# Nanobody designs against a Glassbacteria nucleotidyl transferase domain protein

The starting design was a nanobody (VHH) set against a polymerase nucleotidyl transferase domain-containing protein from Candidatus Glassbacteria, possibly just one domain of it. All structures and binding effects described here were computed, not measured.

Target sequence: MDNRIKRVLAELKVKLTQQYGARLQGVYLFGSYARNEADEESDVDILVVLDRVESYSEAINRSSEAISEISLKYGLTISRVFSTDKQWREDPTLFFLNVREEAIPV

Starting binder: QVQLQESGGGLVQAGGSLTLSCAVSGLTSSIKTVGWFRQAPGKEREFVAAIILKYGSTYYTDSVKGRFTISRDNAKNTVFLQMNSLKPEDTAVYYCAASRVNIVLGYDKPENYDYWGQGTQVTVSS

Modelled complex:
């Protein structure tokens, strides 16, 4: 994983911790960067695990400005997916099965 | 802005098939999730199927699993709902809906979708 991506992930962790506080249960990198298959056009895919998600749009909106700032600073696209801790641990769908197999803690 | 236009509805005999199309226009690159909902007369609008375009993940309500398939074209501007083995209970107005976020939680909730089509009638005769 190149040093630019490591800096992106470090900044993401700081901002997400600030925006969600105690709600934040974890941040995980997945997708092509986690599999070491990324190219210049690849998104940085992150899973944001919260203790609860009562409104998906609220969860998205809370971090949108911070994500946009980092995306602009480093010239790359960051894709977010939100889940609950229970979903992260137990959801049997292919999406979560695949993410659990490849995810890297941030 | 994003616009959604459904097509492919109509009258079909029980056991038959239909393919619904949802054409997405406008700021199409902003769309991350597309879903199908339906509403029969006197009933609440209910979730049918959803696809997360980037990841290809698909979701279905239990009553349509094995009979309906949601898919997209390679250009990702059109999403399809292939409906097989249709039953009179499938009679409804079918709505395409789209969201600017990757919905892996609450894809079955209409309030998580930003844009809606006008609907297309599907009528299944007994």
């Amino acid at each position: 994983m190149d040093n630019r991506i490591k800096r992106v992930l470090a900044e993401l962790k700081v901002k997400l911790t600030q925006q969600y506080g105690a709600r934040l249960q974890g941040v995980y990198l997945f997708g092509s960067y986690a599999r070491n298959e990324a190219d210049e056009e690849s998104d940085v895919d992150i899973l944001v695990v919260l203790d609860r998600v009562e409104s998906y749009s609220e969860a998205i909106n809370r971090s949108s400005e911070a994500i946009s700032e980092i995306s602009l600073k480093y010239g790359l696209t960051i894709s977010r997916v939100f889940s609950t801790d229970k979903q992260w641990r137990e959801d049997p769908t292919l999406f979560f099965l695949n993410v659990r197999e490849e995810a890297i803690p941030v | 802005q994003v616009q959604l236009q459904e097509s492919g509805g109509g009258l079909v005999q029980a056991g038959g098939s239909l393919t619904l199309s949802c054409a997405v226009s406008g700021l199409t690159s902003s769309i991350k999730t597309v879903g199908w909902f339906r509403q029969a007369p006197g009933k609440e609008r209910e979730f049918v199927a959803a696809i997360i375009l980037k990841y290809g993940s698909t979701y279905y309500t239990d009553s349509v699993k094995g009979r309906f398939t949601i898919s997209r074209d390679n250009a990702k501007n059109t999403v399809f709902l292939q409906m097989n083995s249709l039953k009179p209970e499938d009679t409804a107005v079918y709505y395409c809906a789209a969201s600017r976020v990757n919905i892996v939680l609450g894809y079955d909730k209409p309030e998580n979708y930003d844009y809606w089509g006008q609907g297309t009638q599907v009528t299944v005769s007994s």

Numbering runs sequentially along each chain, without an antibody scheme. In the binder's CDR2, Lys54 formed salt bridges with target Asp43 and Asp45, while Tyr55 hydrogen-bonded to Asp45 and lay against target Phe30, Val81 and Phe95. In CDR3, Val101, Asn102, Val104 and Leu105 covered a largely hydrophobic target surface including Val53, Tyr56, Ile60, Val81, Phe95 and Phe96. Each design was made from the best design so far and compared with it.

## Leu105Tyr

Leu105 in CDR3 rested against target Val53, Tyr56 and Gln87. With Leu105Tyr, the predicted affinity of the binder for the target fell. Tyrosine reached the same residues, so its rigid ring apparently added bulk without finding new partners. Leucine stayed.

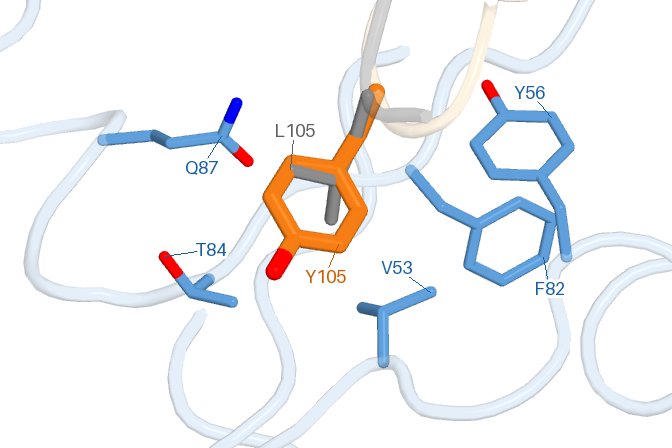
Leu105Tyr beside target Val53, Tyr56 and Gln87, with the old side chain gray, the new one orange and target residues blue. Here and below, any dashes link polar atoms that lie close in one sampled model; a bond that most other predictions lack is treated as absent in the text.

## Asn112Tyr

Asn112, late in CDR3, only grazed target Tyr56. What Asn112Tyr did, basically, was reduce predicted binding. Both the new ring and binder Ile103 settled against Tyr56, so the contacts do not explain the loss. The change was dropped.

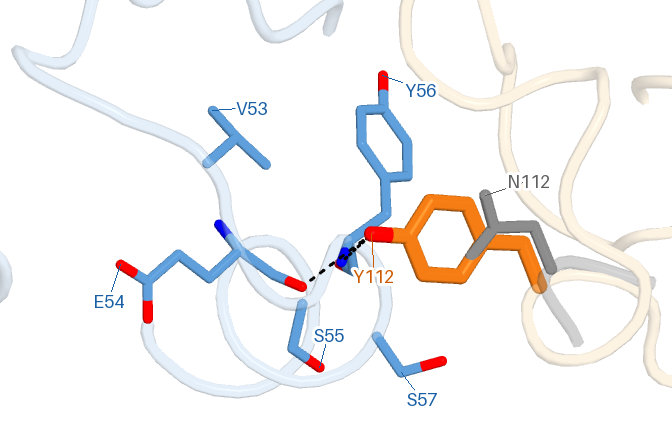
Asn112Tyr near target Tyr56 and Ser57.

## Leu105Met

Methionine was next to replace Leu105 beside target Val53, Tyr56 and Gln87. With Leu105Met applied, modelled binding was enhanced. Met105 kept those partners and added target Ser83 and Thr84, although binder Tyr55 lost touch with target Val81. A flexible, unbranched chain may have followed this surface more easily. This became the best design so far.

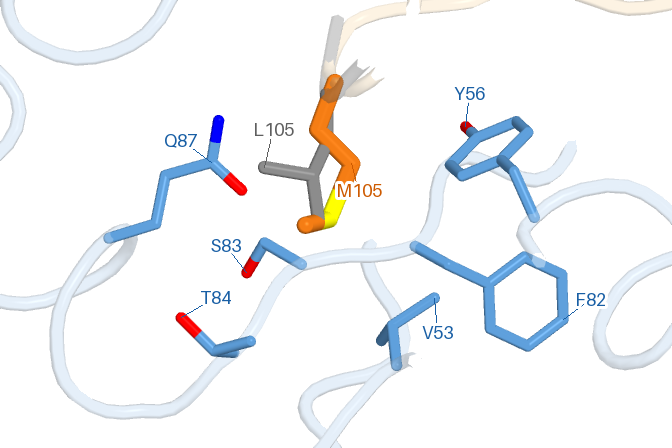
Leu105Met among target Val53, Tyr56, Ser83, Thr84 and Gln87.

## Lys54Arg/Val101Asp

Lys54 in CDR2 paired with target Asp43 and Asp45, and Val101 in CDR3 leaned on target Tyr56 and Ile60. Against the target, Lys54Arg/Val101Asp made for a better predicted binder. Arg54 kept both salt bridges, while Asp101 retained only Ile60. Binder Tyr55 regained target Val81, and binder Ile103 met Tyr56. Arginine's broad charged group suits carboxylates, but neither change could be credited separately. Both were carried forward.

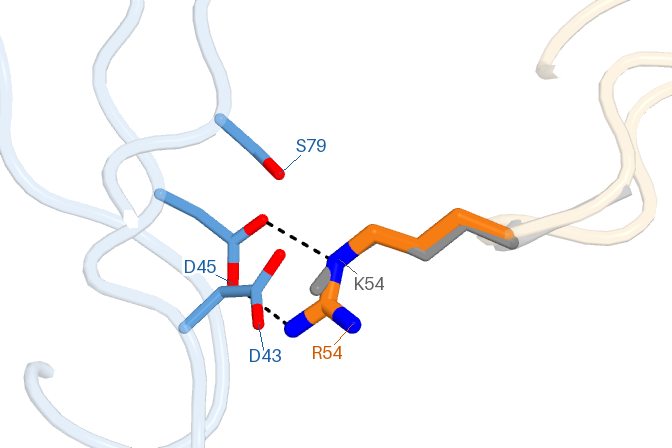
Lys54Arg with target Asp43, Asp45 and Ser79.

## Tyr55Arg

Tyr55 in CDR2 hydrogen-bonded to target Asp45 and nestled against Phe30, Val81 and Phe95. With Tyr55Arg, predicted affinity fell sharply. The binder could not be placed reliably, so no new contacts could be read. A charged chain was probably a poor substitute for a ring among hydrophobic neighbours, even with an aspartate nearby. Tyrosine stayed.

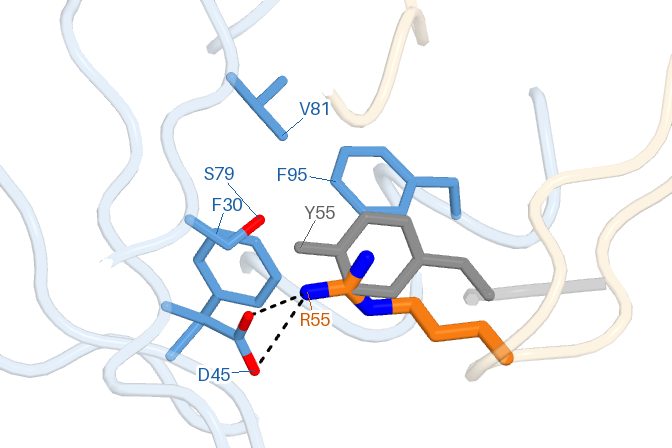
Tyr55Arg with target Phe30, Asp45, Val81 and Phe95.

## Arg54Asn

Arg54 held salt bridges to target Asp43 and Asp45. Arg54Asn reduced predicted binding and was discarded. The short, neutral asparagine only brushed Asp43, and likely suffered from giving up the charge pairing with nothing in its place.

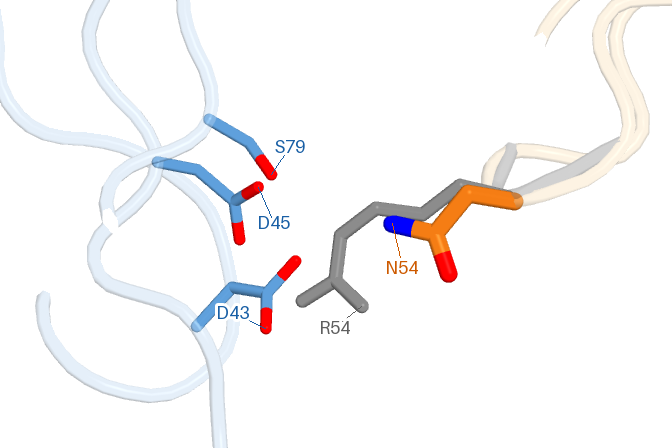
Arg54Asn facing target Asp43 and Asp45.

## Asn112Ala

Asn112, in marginal contact with target Tyr56, was trimmed to alanine. With Asn112Ala applied, computed binding was roughly maintained. Ala112 had no lasting partner, while binder Asn102 picked up target Val81. The asparagine side chain seemed to contribute little, but the best design so far stood.

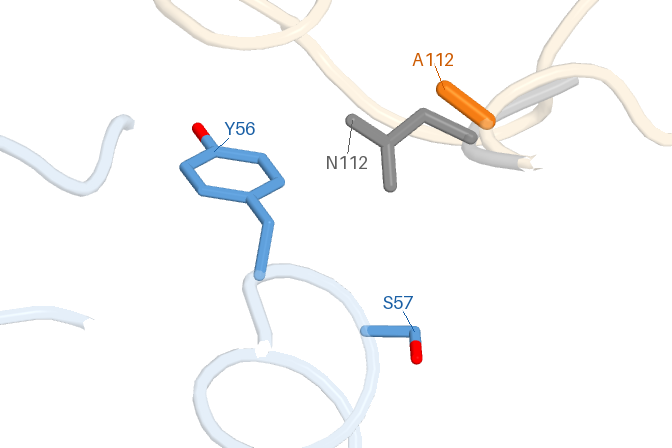
Asn112Ala near target Tyr56 and Ser57.

## Ser57Tyr

The binder's Ser57 in CDR2 lightly touched target Phe95. Ser57Tyr made for a worse predicted binder. The ring lay against target Leu94, Phe95 and Asn98 and hydrogen-bonded to Asn98, while binder Asp101 reached target Tyr56. However, binder Val104 lost its backbone hydrogen bond to target Gln87, suggesting that the bulk disturbed how CDR3 sat. Serine stayed.

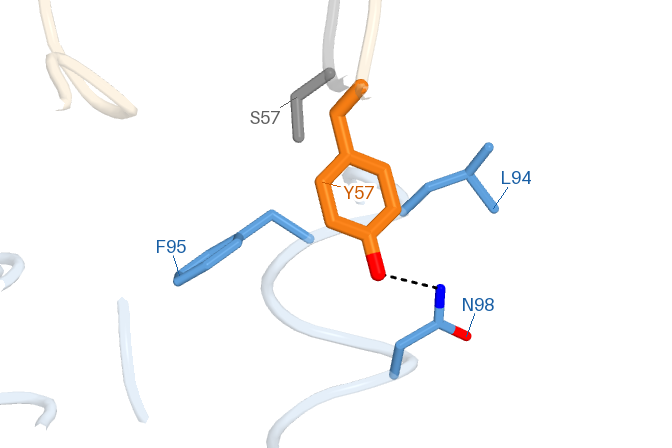
Ser57Tyr beside target Leu94, Phe95 and Asn98.

## Ile103Leu

Ile103 in CDR3 lay against target Tyr56. With Ile103Leu, predicted affinity rose. Leucine kept that contact, binder Tyr55 and Asn102 gained hydrogen bonds to target Ser79, and Asn102 also met target Val81. Moving the side-chain branch away from the backbone may have let the loop settle closer. This became the best design so far.

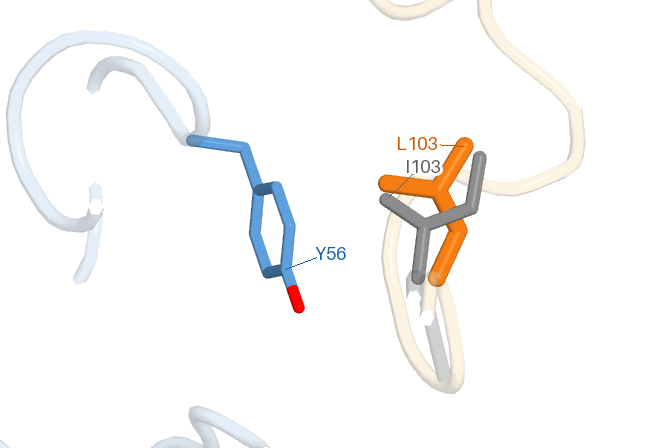
Ile103Leu against target Tyr56.

## Tyr55Asn

Tyr55 now hydrogen-bonded to target Asp45 and Ser79, with its ring against Phe30, Val81 and Phe95. What Tyr55Asn did was greatly reduce modelled binding. Asn55 sat instead by target Leu94 and Phe95, bonding to the Leu94 backbone. Binder Arg54 ceded target Asp43 to binder Lys32 and came near the like charge of target Arg35. Losing the ring apparently unseated CDR2, and the change was dropped.

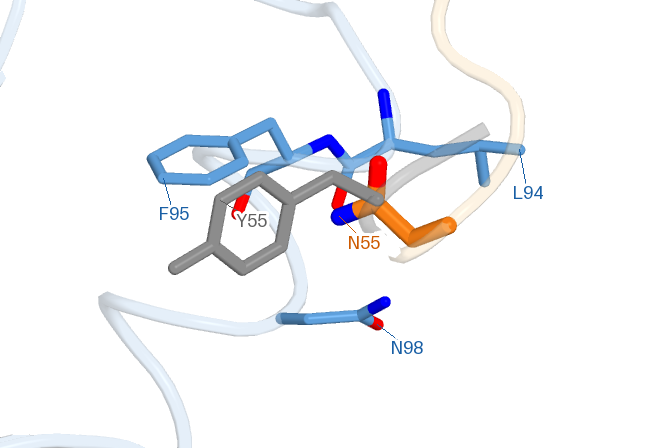
Tyr55Asn with target Leu94, Phe95 and Asn98, the old binder overlaid on the new pose.

## Met105Leu

Met105, then touching target Val53, Tyr56, Ser83 and Thr84, was returned to leucine. With Met105Leu applied, predicted binding was about the same. Leucine now reached all those residues plus Gln87, and binder Asn112 met Tyr56. Methionine's earlier advantage therefore seemed to depend on the surrounding design. Met105 was retained.

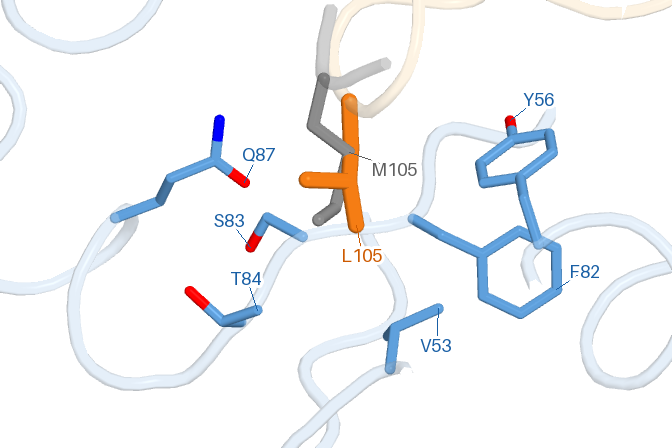
Met105Leu among target Val53, Tyr56, Ser83, Thr84 and Gln87.

## Val104Ile/Met105Tyr

In CDR3, Val104 fitted against target Val81, Phe95 and Phe96 and made a backbone hydrogen bond to Gln87, while Met105 covered target Val53, Tyr56, Ser83 and Thr84. Against the target, Val104Ile/Met105Tyr made for a far worse predicted binder. Ile104 kept the hydrophobic contacts but not the hydrogen bond. Tyr105 bonded to the Val53 backbone and touched Gln87, but left Ser83 and Thr84. The enlarged pair may have crowded the site. Tyrosine here had fared poorly before, but isoleucine was never tested alone. Neither was kept.

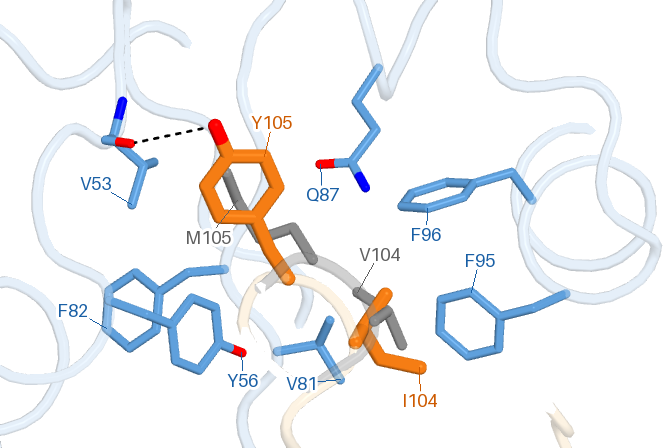
Val104Ile/Met105Tyr with target Val53, Tyr56, Val81, Gln87, Phe95 and Phe96.

## Arg54Tyr

Arg54, paired with target Asp43 and Asp45, was swapped for an aromatic residue. With Arg54Tyr, predicted affinity stayed about where it was. Tyr54 lay against target Phe30, Gly31 and Phe95 and hydrogen-bonded to Arg35. Binder Lys32 took over Asp43, and binder Tyr55 moved from Asp45 toward target Arg35 and Asn98. These contacts plausibly offset the lost salt bridges, which asparagine had failed to do. Arginine was retained.

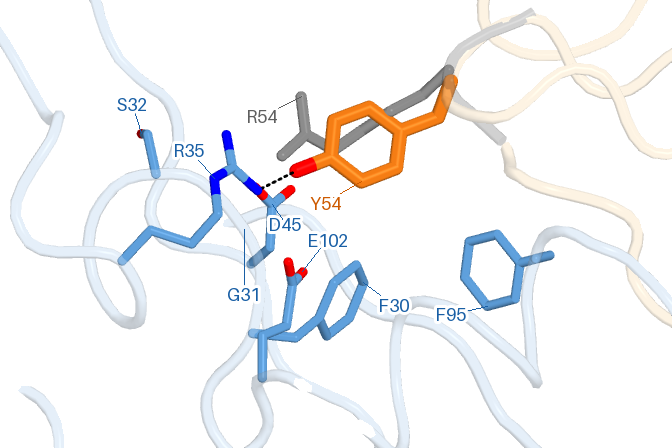
Arg54Tyr with target Phe30, Gly31, Arg35 and Phe95, the old binder overlaid on the new pose.

## Arg54Lys/Tyr55Gly

Arg54 bridged the target's two aspartates, and Tyr55 occupied the space by target Phe30, Asp45, Ser79, Val81 and Phe95. Arg54Lys/Tyr55Gly cut predicted binding severely and was discarded. Lys54 kept a salt bridge to Asp45 and met Phe30, but Gly55 merely skimmed target Leu94. The missing ring was the likelier cause, since lysine had served in earlier designs, though this pair did not isolate it.

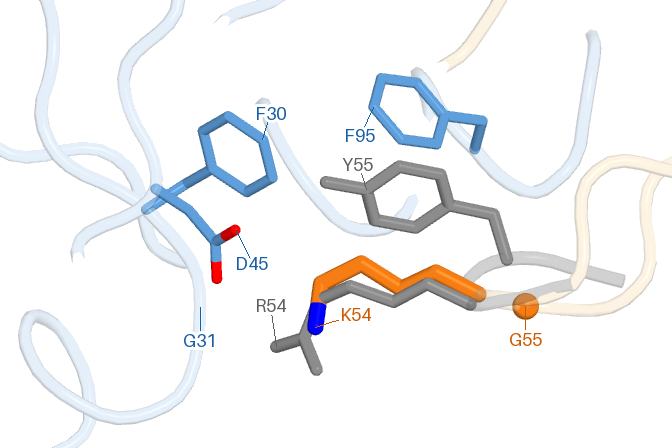
Arg54Lys/Tyr55Gly with target Phe30, Asp45 and Phe95, the old binder overlaid on the new pose.

## Tyr59Arg

Tyr59 in CDR2 had no consistent partner on the target. With Tyr59Arg applied, modelled binding was essentially maintained. Arg59 formed a salt bridge with target Asp91 and touched Thr93. Elsewhere, binder Arg54 yielded target Asp43 to binder Lys32, and binder Tyr55 left target Phe30. Gains and losses may have cancelled, and Tyr59 stayed.

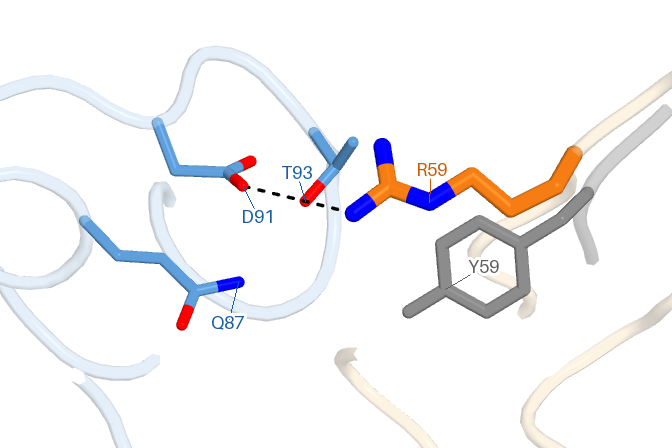
Tyr59Arg near target Asp91 and Thr93.

## Ser57Trp

The binder's Ser57, at the edge of target Phe95, was enlarged to tryptophan. Ser57Trp made for a far worse predicted binder. Trp57 rested on Phe95, but binder Tyr55 lost that contact, and binder Val104 lost both target Phe96 and its hydrogen bond to Gln87. A new salt bridge from binder Asp101 to target Arg80 did not compensate. As with tyrosine, a large ring seemed to displace more useful contacts, so serine stayed.

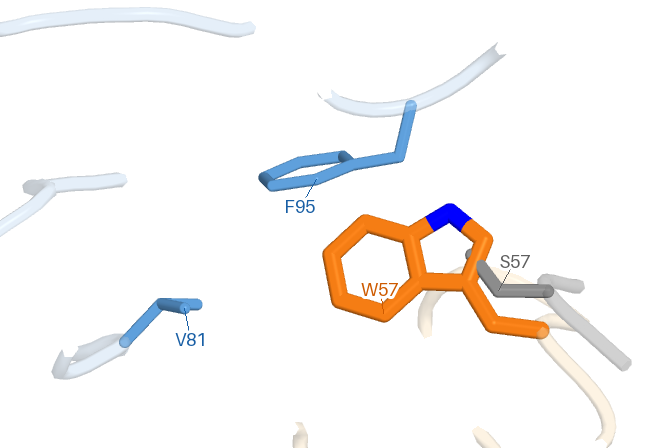
Ser57Trp beside target Val81 and Phe95.

## Tyr59Thr

Tyr59, still without a regular target contact, was shortened to threonine. With Tyr59Thr, predicted affinity fell. Threonine found no partner either, and binder Met105 lost target Thr84. The contacts offered no clear explanation, and the change was dropped.

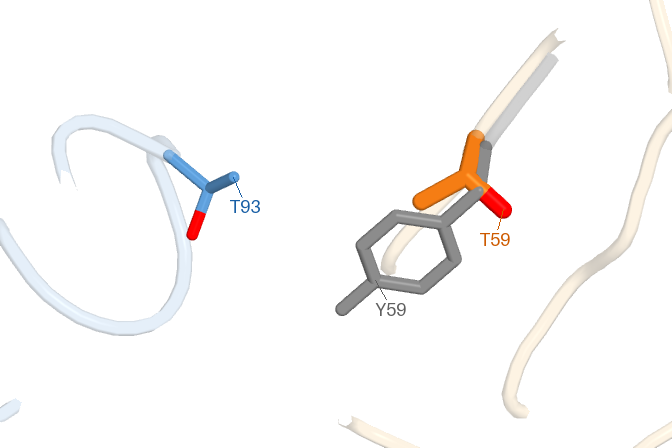
Tyr59Thr near target Thr93.

## Tyr55His

Histidine replaced the Tyr55 that spanned target Phe30, Val81 and Phe95 and bonded to Asp45 and Ser79. Tyr55His reduced computed binding, though less severely than the other replacements here. His55 lay against target Leu94, Phe95 and Asn98 without those hydrogen bonds, and binder Arg54 drifted from target Asp43 toward Arg35. The smaller ring probably stood in for tyrosine only in part. Tyrosine stayed.

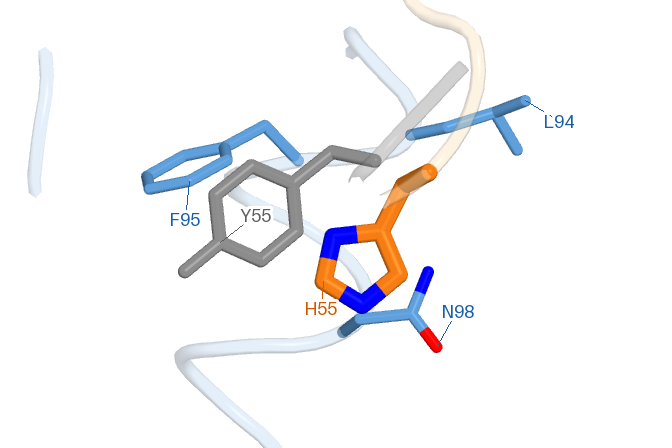
Tyr55His with target Leu94, Phe95 and Asn98, the old binder overlaid on the new pose.

## Asn102Ile

Asn102 in CDR3 touched target Val81, hydrogen-bonded to Ser79 and the Arg80 backbone, and made a backbone hydrogen bond to target Tyr56. With Asn102Ile applied, predicted binding was enhanced. Ile102 kept the Tyr56 bond and lay against Val81 and Phe95, so covering this hydrophobic patch apparently outweighed the lost polar bonds. CDR2 also shifted: Lys32 of CDR1 took target Asp43 from Arg54, and Tyr55 left target Phe30 and bonded to Arg35. The change was kept.

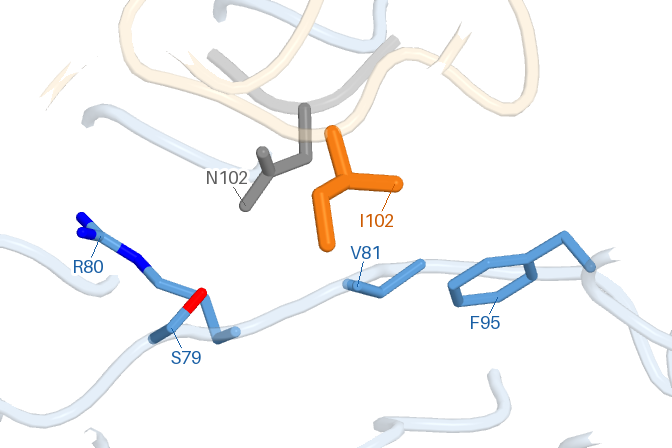
Asn102Ile with target Ser79, Arg80, Val81 and Phe95.

## The final design

The best design overall carried Lys54Arg/Val101Asp/Asn102Ile/Ile103Leu/Leu105Met. It was predicted to bind far better than the starting design, and its interface was modelled with confidence.

Final binder: QVQLQESGGGLVQAGGSLTLSCAVSGLTSSIKTVGWFRQAPGKEREFVAAIILRYGSTYYTDSVKGRFTISRDNAKNTVFLQMNSLKPEDTAVYYCAASRDILVMGYDKPENYDYWGQGTQVTVSS

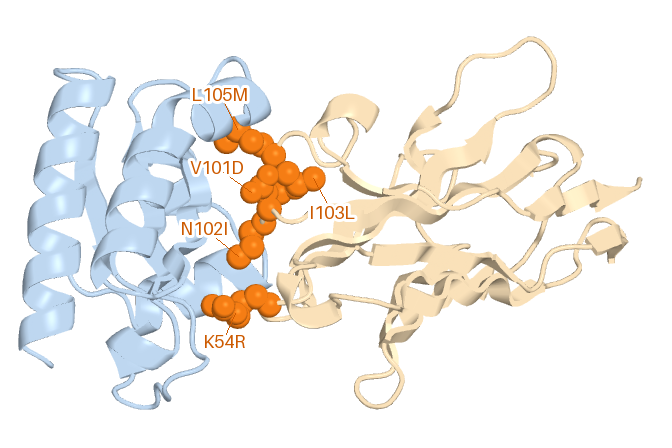
The final complex, with the target pale blue, the binder pale orange and side chains that differ from the start as orange spheres.

## What the target wants from a binder

The predictions favored a run of medium-sized hydrophobic side chains in CDR3. Ile102 and Val104 covered target Val81 and Phe95, Leu103 lay on target Tyr56, and methionine or leucine at 105 fitted by target Val53 and Ser83. Backbone hydrogen bonds from binder positions 102 and 104 to target Tyr56 and Gln87 accompanied this packing, and designs that gave up the Gln87 bond through a bulkier side chain at 57 or 104 and 105 fared worse.

In CDR2, the predictions favored tyrosine at 55 over every alternative tried, although its partners shifted, ending as target Arg35, Phe95, Asn98 and Glu102. Position 54 suited a long positive side chain reaching target Asp45, or a tyrosine making contacts of its own, while Lys32 in CDR1 could serve target Asp43. Position 57 did best as a small serine, which finally bonded to the backbone of target Leu94 and Phe95.

The predictions argued against aromatic rings at binder positions 57, 105 and 112, asparagine at 54, threonine at 59 and any loss of Tyr55. Extra contacts were a poor guide on their own, especially when they came at the expense of the hydrophobic core of the interface.